# Questions and Answers on a Nanobody Facing an MntA-Family Antitoxin

The target is the type VII toxin-antitoxin system MntA family adenylyltransferase antitoxin from Sellimonas.

Target sequence: MCYTIDEIREKIEDTAQKYQIQQIILFGSYAKGTATEESDIDFVVHYGENCRGLKCIEFQLGLEDVLGKEVDVVNIKQVPHYLTRDILKEGLILYDVDRTRDEIDRRNHQVLQRYTEVTRAV

Starting nanobody, numbered sequentially along the chain: QVQLVESGGGLVQAGGSLRLSCAASGSLLSLRFIGWYRQAPGKQRDFLAVIWGDGSTEYADSVKGRFTISRDNAKNTAYLQMNSLKVEDTAVYYCAAQRRGISLRFYWGQGTQVTVSS

Every structure and every binding outcome described here is computed, not measured.

## CDR1 and the arginine of CDR3

The working design, meaning the best so far, is at first the starting nanobody. Its F33, in CDR1, packs on the target's I57. Could F33R boost binding to the target?

Prediction: No, binding likely stays level, and the working design is kept. R33 still packs on I57, and the binder's W108 gains a hydrogen bond to the target's E64, while W52 loses its packing on the target's G53 and I57. The likely reason is that arginine's long carbon chain can still cover I57.

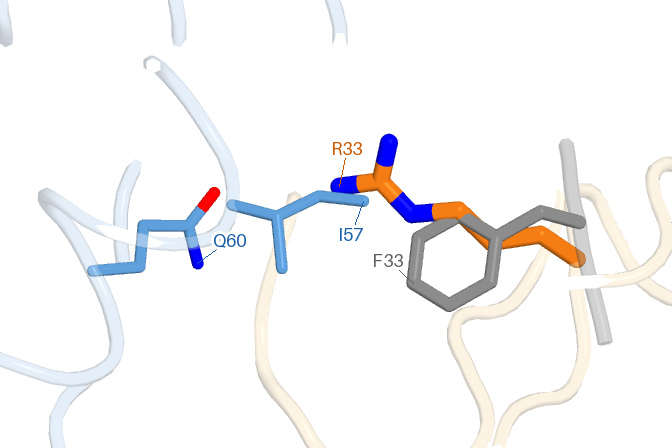
F33R in close-up, with the old side chain gray, the new one orange, and the target's I57 and Q60 blue. Dashes in these pictures mark polar contacts in a single prediction; the description keeps to bonds found in a majority of the models.

R105, in CDR3, forms salt bridges with the target's D40 and E70. Does R105L reduce the binder's affinity for the target?

Prediction: Yes, affinity seems to fall by a large margin, so R105 stays. The model no longer settles on a clear docked arrangement. Leucine carries no charge, so it probably leaves the acidic residues unanswered.

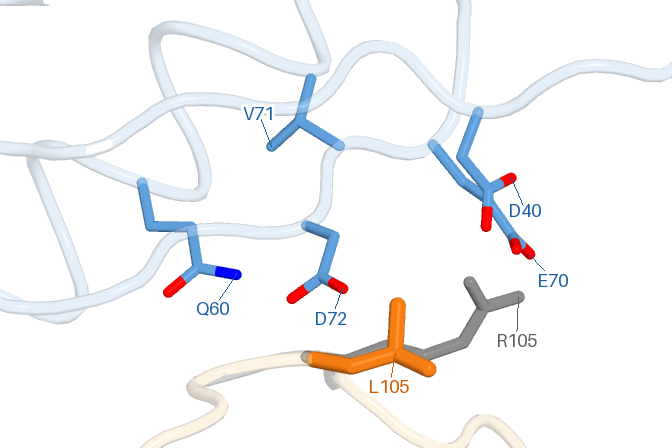
R105L in close-up, with the target's D40, Q60, E70, V71 and D72.

The same arginine can be swapped for a small polar residue instead. If the R105T mutant were made, would it lose grip on the target?

Prediction: Yes, its grip would loosen greatly, and the working design does not change. Again no dependable pose emerges. Threonine is polar but uncharged, which suggests that polarity alone cannot replace the positive charge.

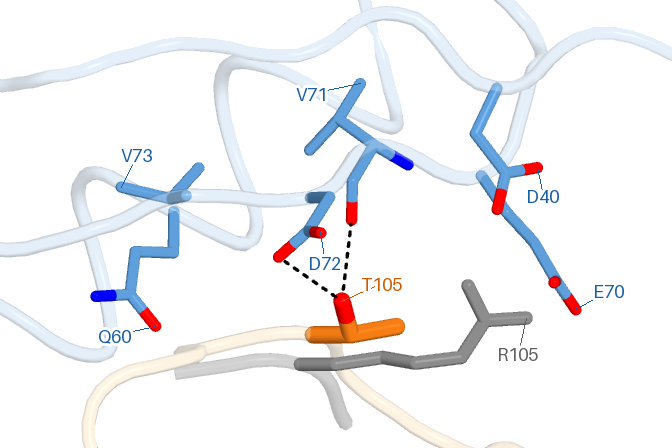
R105T in close-up, with the target's D40, Q60, E70, V71, D72 and V73.

## CDR2 and its neighbours in CDR3

E58, in CDR2, packs on the target's L54, and S103, in CDR3, hydrogen-bonds to the target's D72. Could E58K/S103A, made together, boost binding?

Prediction: No, the pair likely reduces binding sharply, and neither substitution is carried forward. The docked pose becomes unreliable. Lysine reverses the charge at 58, while alanine gives up the hydroxyl at 103 and offers little bulk in return. Either could contribute, and this mutant cannot separate them.

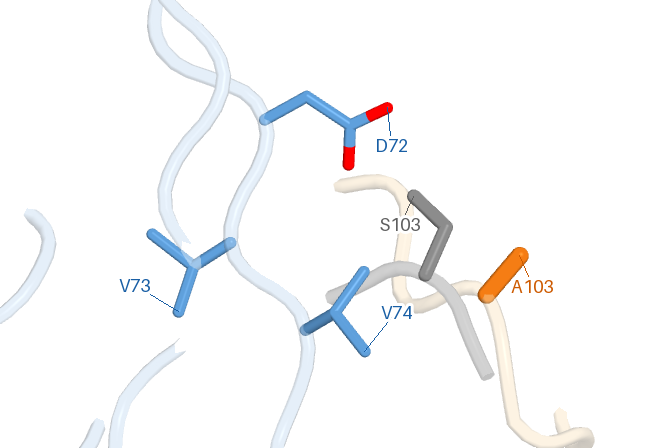
S103A laid onto the earlier design's pose, with the target's D72, V73 and V74.

V50, in CDR2, makes only light contact with the target's L54. Does V50T reduce the binder's affinity for the target?

Prediction: Yes, affinity seems to drop heavily, so V50 remains. The model gives no trustworthy placement for T50. Threonine is close to valine in size but brings a polar hydroxyl towards a greasy leucine, which may be unfavourable. So light a contact does not fully explain so large a loss.

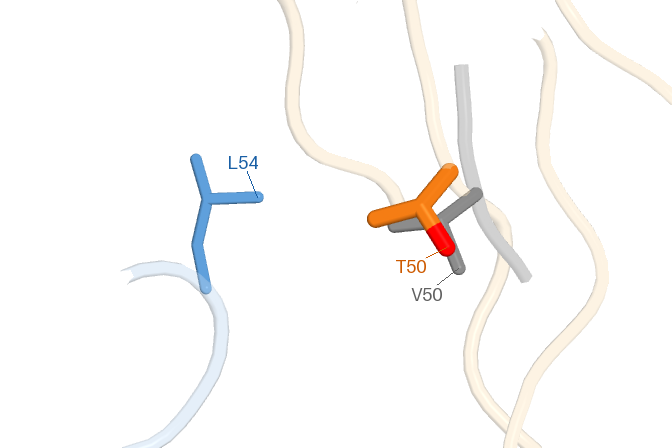
V50T in close-up, with the target's L54.

G101, in CDR3, just reaches the target's Q78. If the G101T mutant were made, would it lose grip on the target?

Prediction: No, its grip stays about the same, and the working design stands. T101 has no lasting contact with the target, and the salt bridge between the binder's R45 and the target's D65 disappears. Position 101 probably sits too far out for its side chain to matter much; why losing the salt bridge carries no visible cost is unclear.

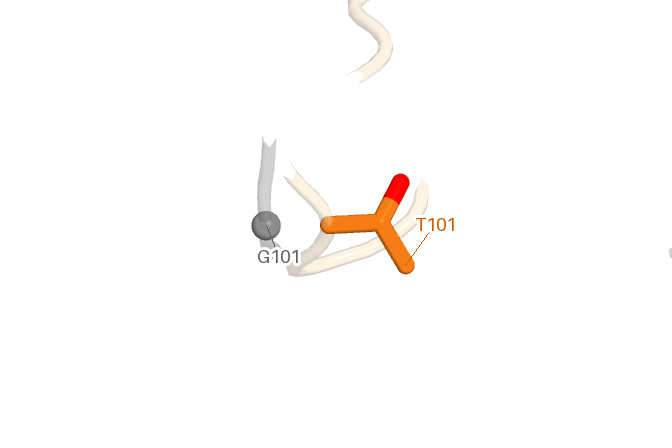
G101T in close-up, where no target residue is close enough to be drawn.

T57, in CDR2, has no lasting contact with the target. Could T57I boost binding?

Prediction: No, binding likely stays level, and T57 is retained. I57 of the binder does not make a lasting contact either. Extra greasy bulk can hardly help where there is no target surface for it to cover.

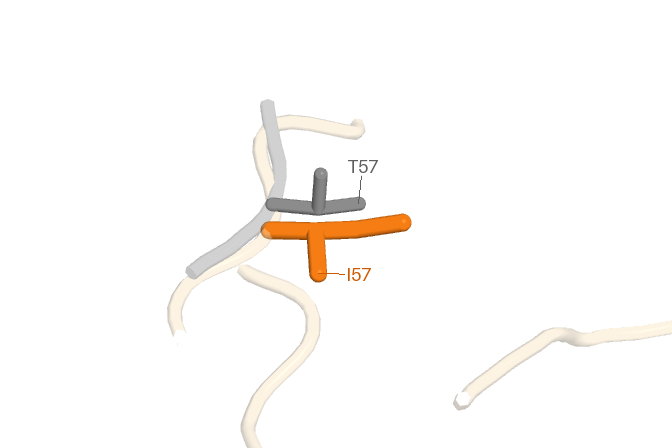
T57I in close-up, where no target residue is close enough to be drawn.

## The middle of CDR3, with a return to CDR2

L104, in CDR3, packs on the target's Y47 and V73. Its backbone also hydrogen-bonds to Q60 and to the backbone of V73. Nearby, F106 packs on the target's I57, Q60 and L61. Does L104Q/F106Y reduce the binder's affinity for the target?

Prediction: Yes, affinity seems to decrease, and both original residues stay. The contacts cannot be read with confidence. Glutamine puts a polar amide where leucine was packed, a plausible cause, but the share owed to F106Y is unknown.

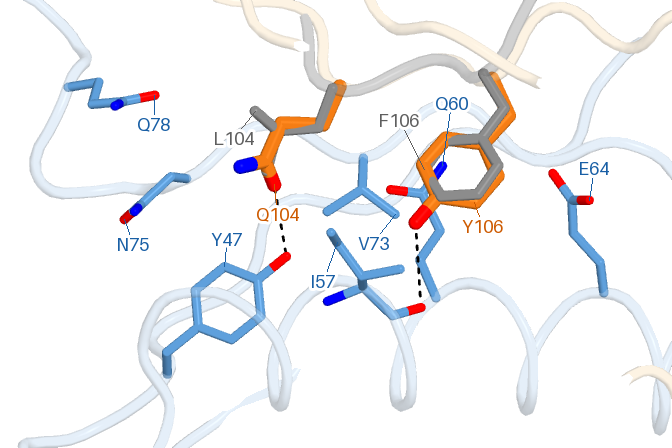
L104Q/F106Y in close-up, with the target's Y47, I57, Q60, E64, V73, N75 and Q78.

Q98, in CDR3, hydrogen-bonds to the target's Q60, and L104 makes the contacts just described. If the Q98R/L104T mutant were made, would it lose grip on the target?

Prediction: Yes, its grip would loosen greatly, so the working design is unaltered. No clear pose survives. Arginine adds charge and length at 98, and threonine is smaller and more polar than leucine at 104. Both are possible causes, and they remain entangled.

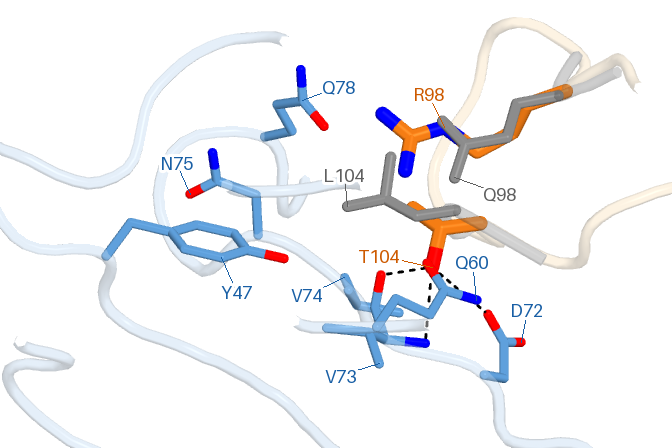
Q98R/L104T in close-up, with the target's Y47, Q60, D72, V73, V74, N75 and Q78.

Back in CDR2, E58 packs on the target's L54, and this time it changes alone. Could E58I boost binding?

Prediction: No, it likely reduces binding by a wide margin, and E58 is kept. The model finds no convincing pose. The packing on L54 does not explain this, since isoleucine is the greasier residue. Perhaps the glutamate's negative charge or polarity matters here.

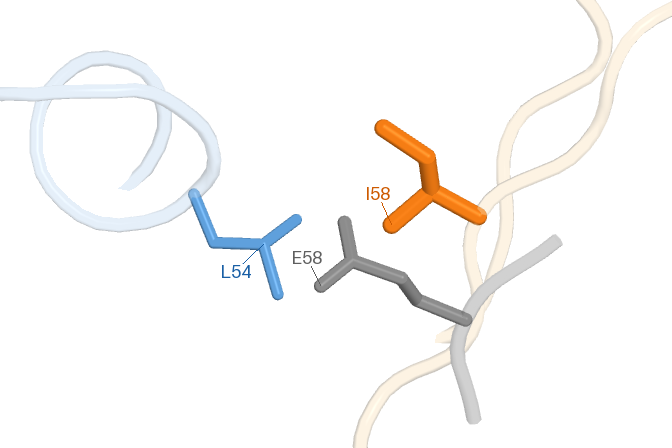
E58I in close-up, with the target's L54.

In CDR3, Q98 hydrogen-bonds to the target's Q60, and S103 does so to the target's D72. Does Q98K/S103G reduce the binder's affinity for the target?

Prediction: Yes, affinity seems to fall far, and neither substitution is adopted. The binding arrangement is left uncertain. Lysine introduces a charge, and glycine removes the side chain that met D72. The blame cannot be divided between them.

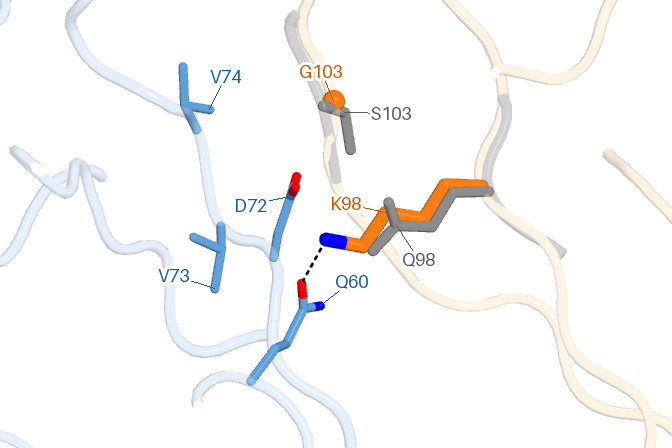
Q98K/S103G in close-up, with the target's Q60, D72, V73 and V74.

L104 packs on the target's Y47 and V73, and R105 pairs with the acidic D40 and E70. If the L104F/R105K mutant were made, would it lose grip on the target?

Prediction: Yes, its grip would loosen, and the working design persists. No firm pose appears, even though phenylalanine keeps greasy bulk and lysine keeps the positive charge. Lysine's smaller charged group may serve the acids less well than arginine's broad one, but L104F could equally be at fault.

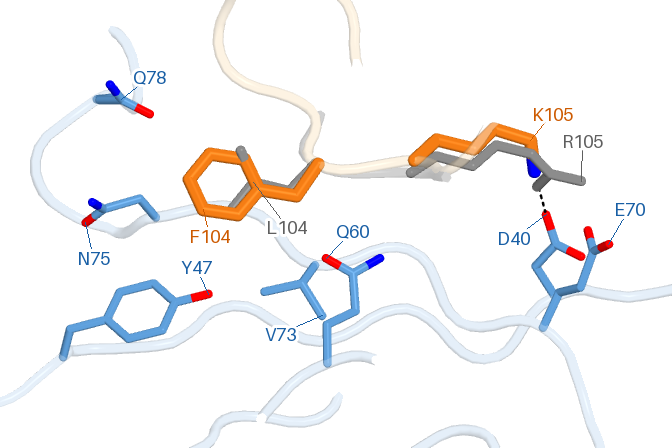
L104F/R105K in close-up, with the target's D40, Y47, Q60, E70, V73, N75 and Q78.

## CDR3 along the target's strand

L104 still packs on the target's Y47 and V73, with its backbone bonded to Q60 and V73. Could L104Y boost binding?

Prediction: Yes, it likely boosts binding, and Y104 joins the working design. Tyrosine keeps all those contacts, also packs on the target's N75, and hydrogen-bonds to N75 and Q78. The binder's V50 now packs on L54 too. The likely reason is that tyrosine combines a large ring with a polar hydroxyl, suiting a surface that is part greasy, part polar.

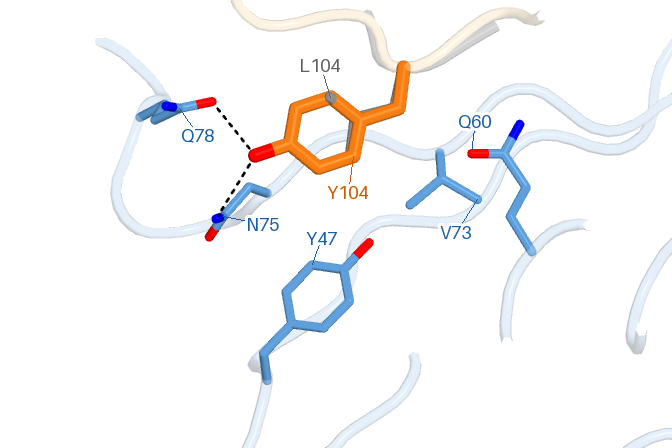
L104Y in close-up, with the target's Y47, Q60, V73, N75 and Q78.

L29, in CDR1, has no lasting contact with the target, whereas Y104 has the packing and hydrogen bonds just described. Does L29S/Y104L reduce the binder's affinity for the target?

Prediction: Yes, affinity seems to decrease, so L29 and Y104 both stay. S29 touches nothing lasting. L104 keeps the backbone bonds and the packing on Y47 and V73 but loses contact with N75 and Q78, and V50 no longer packs on L54. The lost tyrosine contacts are a reasonable suspect, though any effect of L29S is hidden.

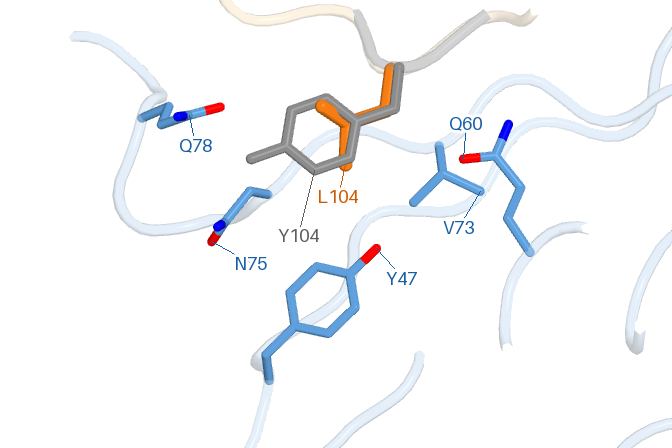
Y104L in close-up, with the target's Y47, Q60, V73, N75 and Q78.

In CDR3, I102 packs on the target's Q78, and S103 hydrogen-bonds to D72. If the I102V/S103V mutant were made, would it lose grip on the target?

Prediction: No, its grip would tighten greatly, and both valines enter the working design. V102 only grazes the strand from V73 to V79, V103 packs on D72, and V50 loses its packing on L54. The binder's R105 gains a salt bridge with D72, an attraction of opposite charges that may help. Neither valine can be credited alone.

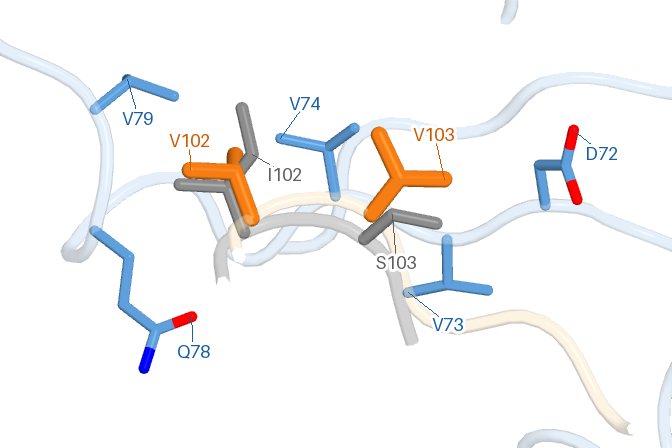
I102V/S103V in close-up, with the target's D72, V73, V74, Q78 and V79.

In this new setting, Y104 packs on the target's V73 and N75 and hydrogen-bonds to Q78, while its backbone bonds to Q60 and V73. Could Y104L, now alone, boost binding?

Prediction: No, binding likely stays level, and Y104 is kept. L104 holds the backbone bonds but loses the side-chain contacts. The shared backbone bonds may carry much of this position's value, so tyrosine's advantage seems to depend on its surroundings.

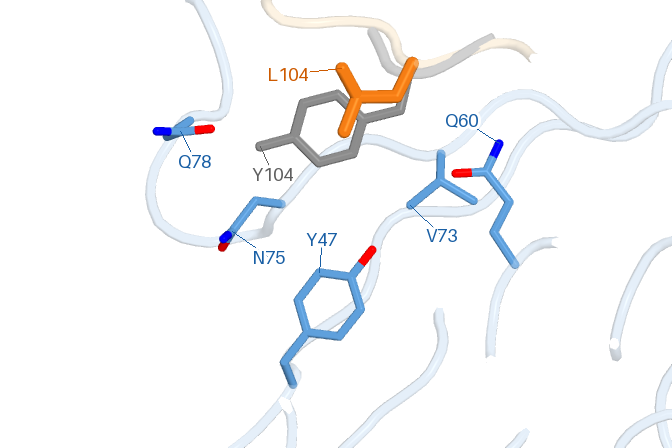
Y104L in close-up, with the target's Y47, Q60, V73, N75 and Q78.

## Around the target's L54 and D72

V50, in CDR2, again makes only light contact with the target's L54. Does V50P reduce the binder's affinity for the target?

Prediction: No, affinity seems to increase, and P50 joins the working design. Proline packs on L54 and I57. Elsewhere in the binder, R45 gains a salt bridge with E64, F47 packs on I57 and E58 packs on G53, while Y37 loses its packing on L61. A nonpolar side chain against greasy target residues is the likely benefit.

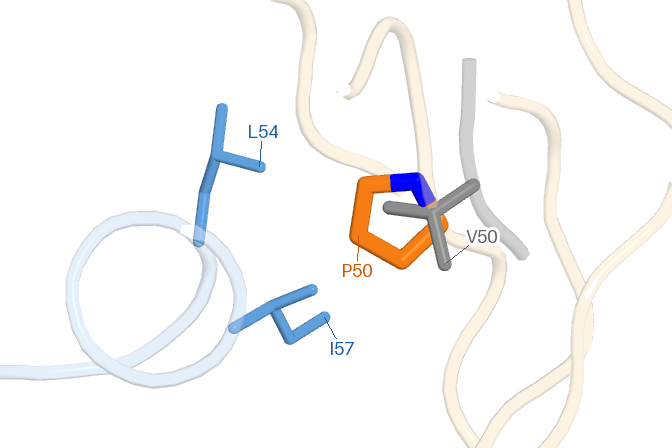
V50P in close-up, with the target's L54 and I57.

V103, in CDR3, packs on the target's D72. If the V103P mutant were made, would it lose grip on the target?

Prediction: No, its grip stays about the same, and V103 is retained. P103 also packs on D72, and the binder's V102 gains packing on Q78. Valine and proline are both compact and nonpolar, which may explain the similar result.

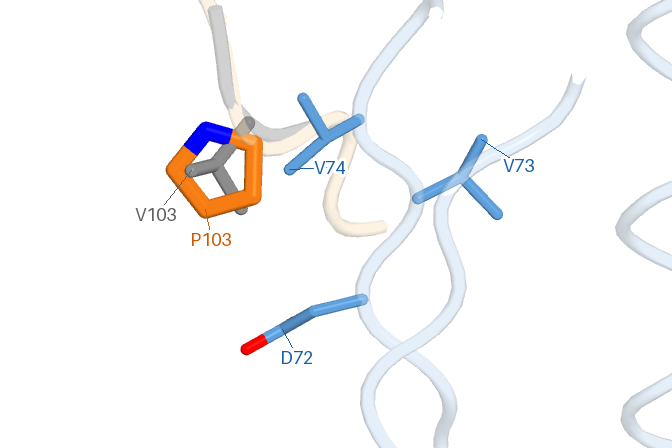
V103P in close-up, with the target's D72, V73 and V74.

## What this target wants from a binder

The best design overall carries V50P, I102V, S103V and L104Y, and is predicted to bind far better than the starting nanobody.

Final sequence: QVQLVESGGGLVQAGGSLRLSCAASGSLLSLRFIGWYRQAPGKQRDFLAPIWGDGSTEYADSVKGRFTISRDNAKNTAYLQMNSLKVEDTAVYYCAAQRRGVVYRFYWGQGTQVTVSS

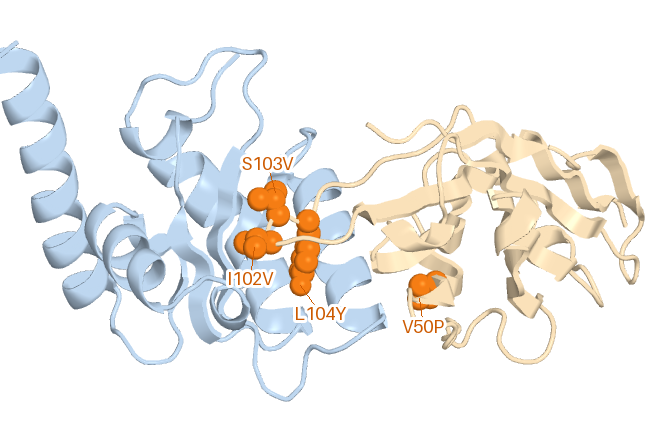
The whole final complex, with the target pale blue, the binder pale orange, and the side chains that differ from the start shown as orange spheres.

The predictions favor greasy side chains over the target's L54, I57 and L61, where the binder's F33, F47, P50, W52 and F106 gather. Position 50 should stay nonpolar: proline gains and threonine loses. Position 33 is more forgiving, since arginine holds level.

They also favor positive charge facing the target's acids. R105 pairs with D40 and D72 in the final model, and R45 with E64 and D65. Avoid uncharged residues at 105; lysine is doubtful, having failed only alongside L104F.

Keep glutamate at 58, where isoleucine alone is costly. In the final model its side chain also hydrogen-bonds to the backbone of L54. Keep Q98 for its bond to Q60, though arginine and lysine were tried there only in losing pairs.

At 104, tyrosine or leucine can serve, with the better choice depending on the neighbours; glutamine, threonine and phenylalanine appear only in losing pairs. At 103, compact nonpolar valine or proline looks suitable, while alanine and glycine are suspect but never tested alone. Positions 57 and 101 offer little to gain from the substitutions tried.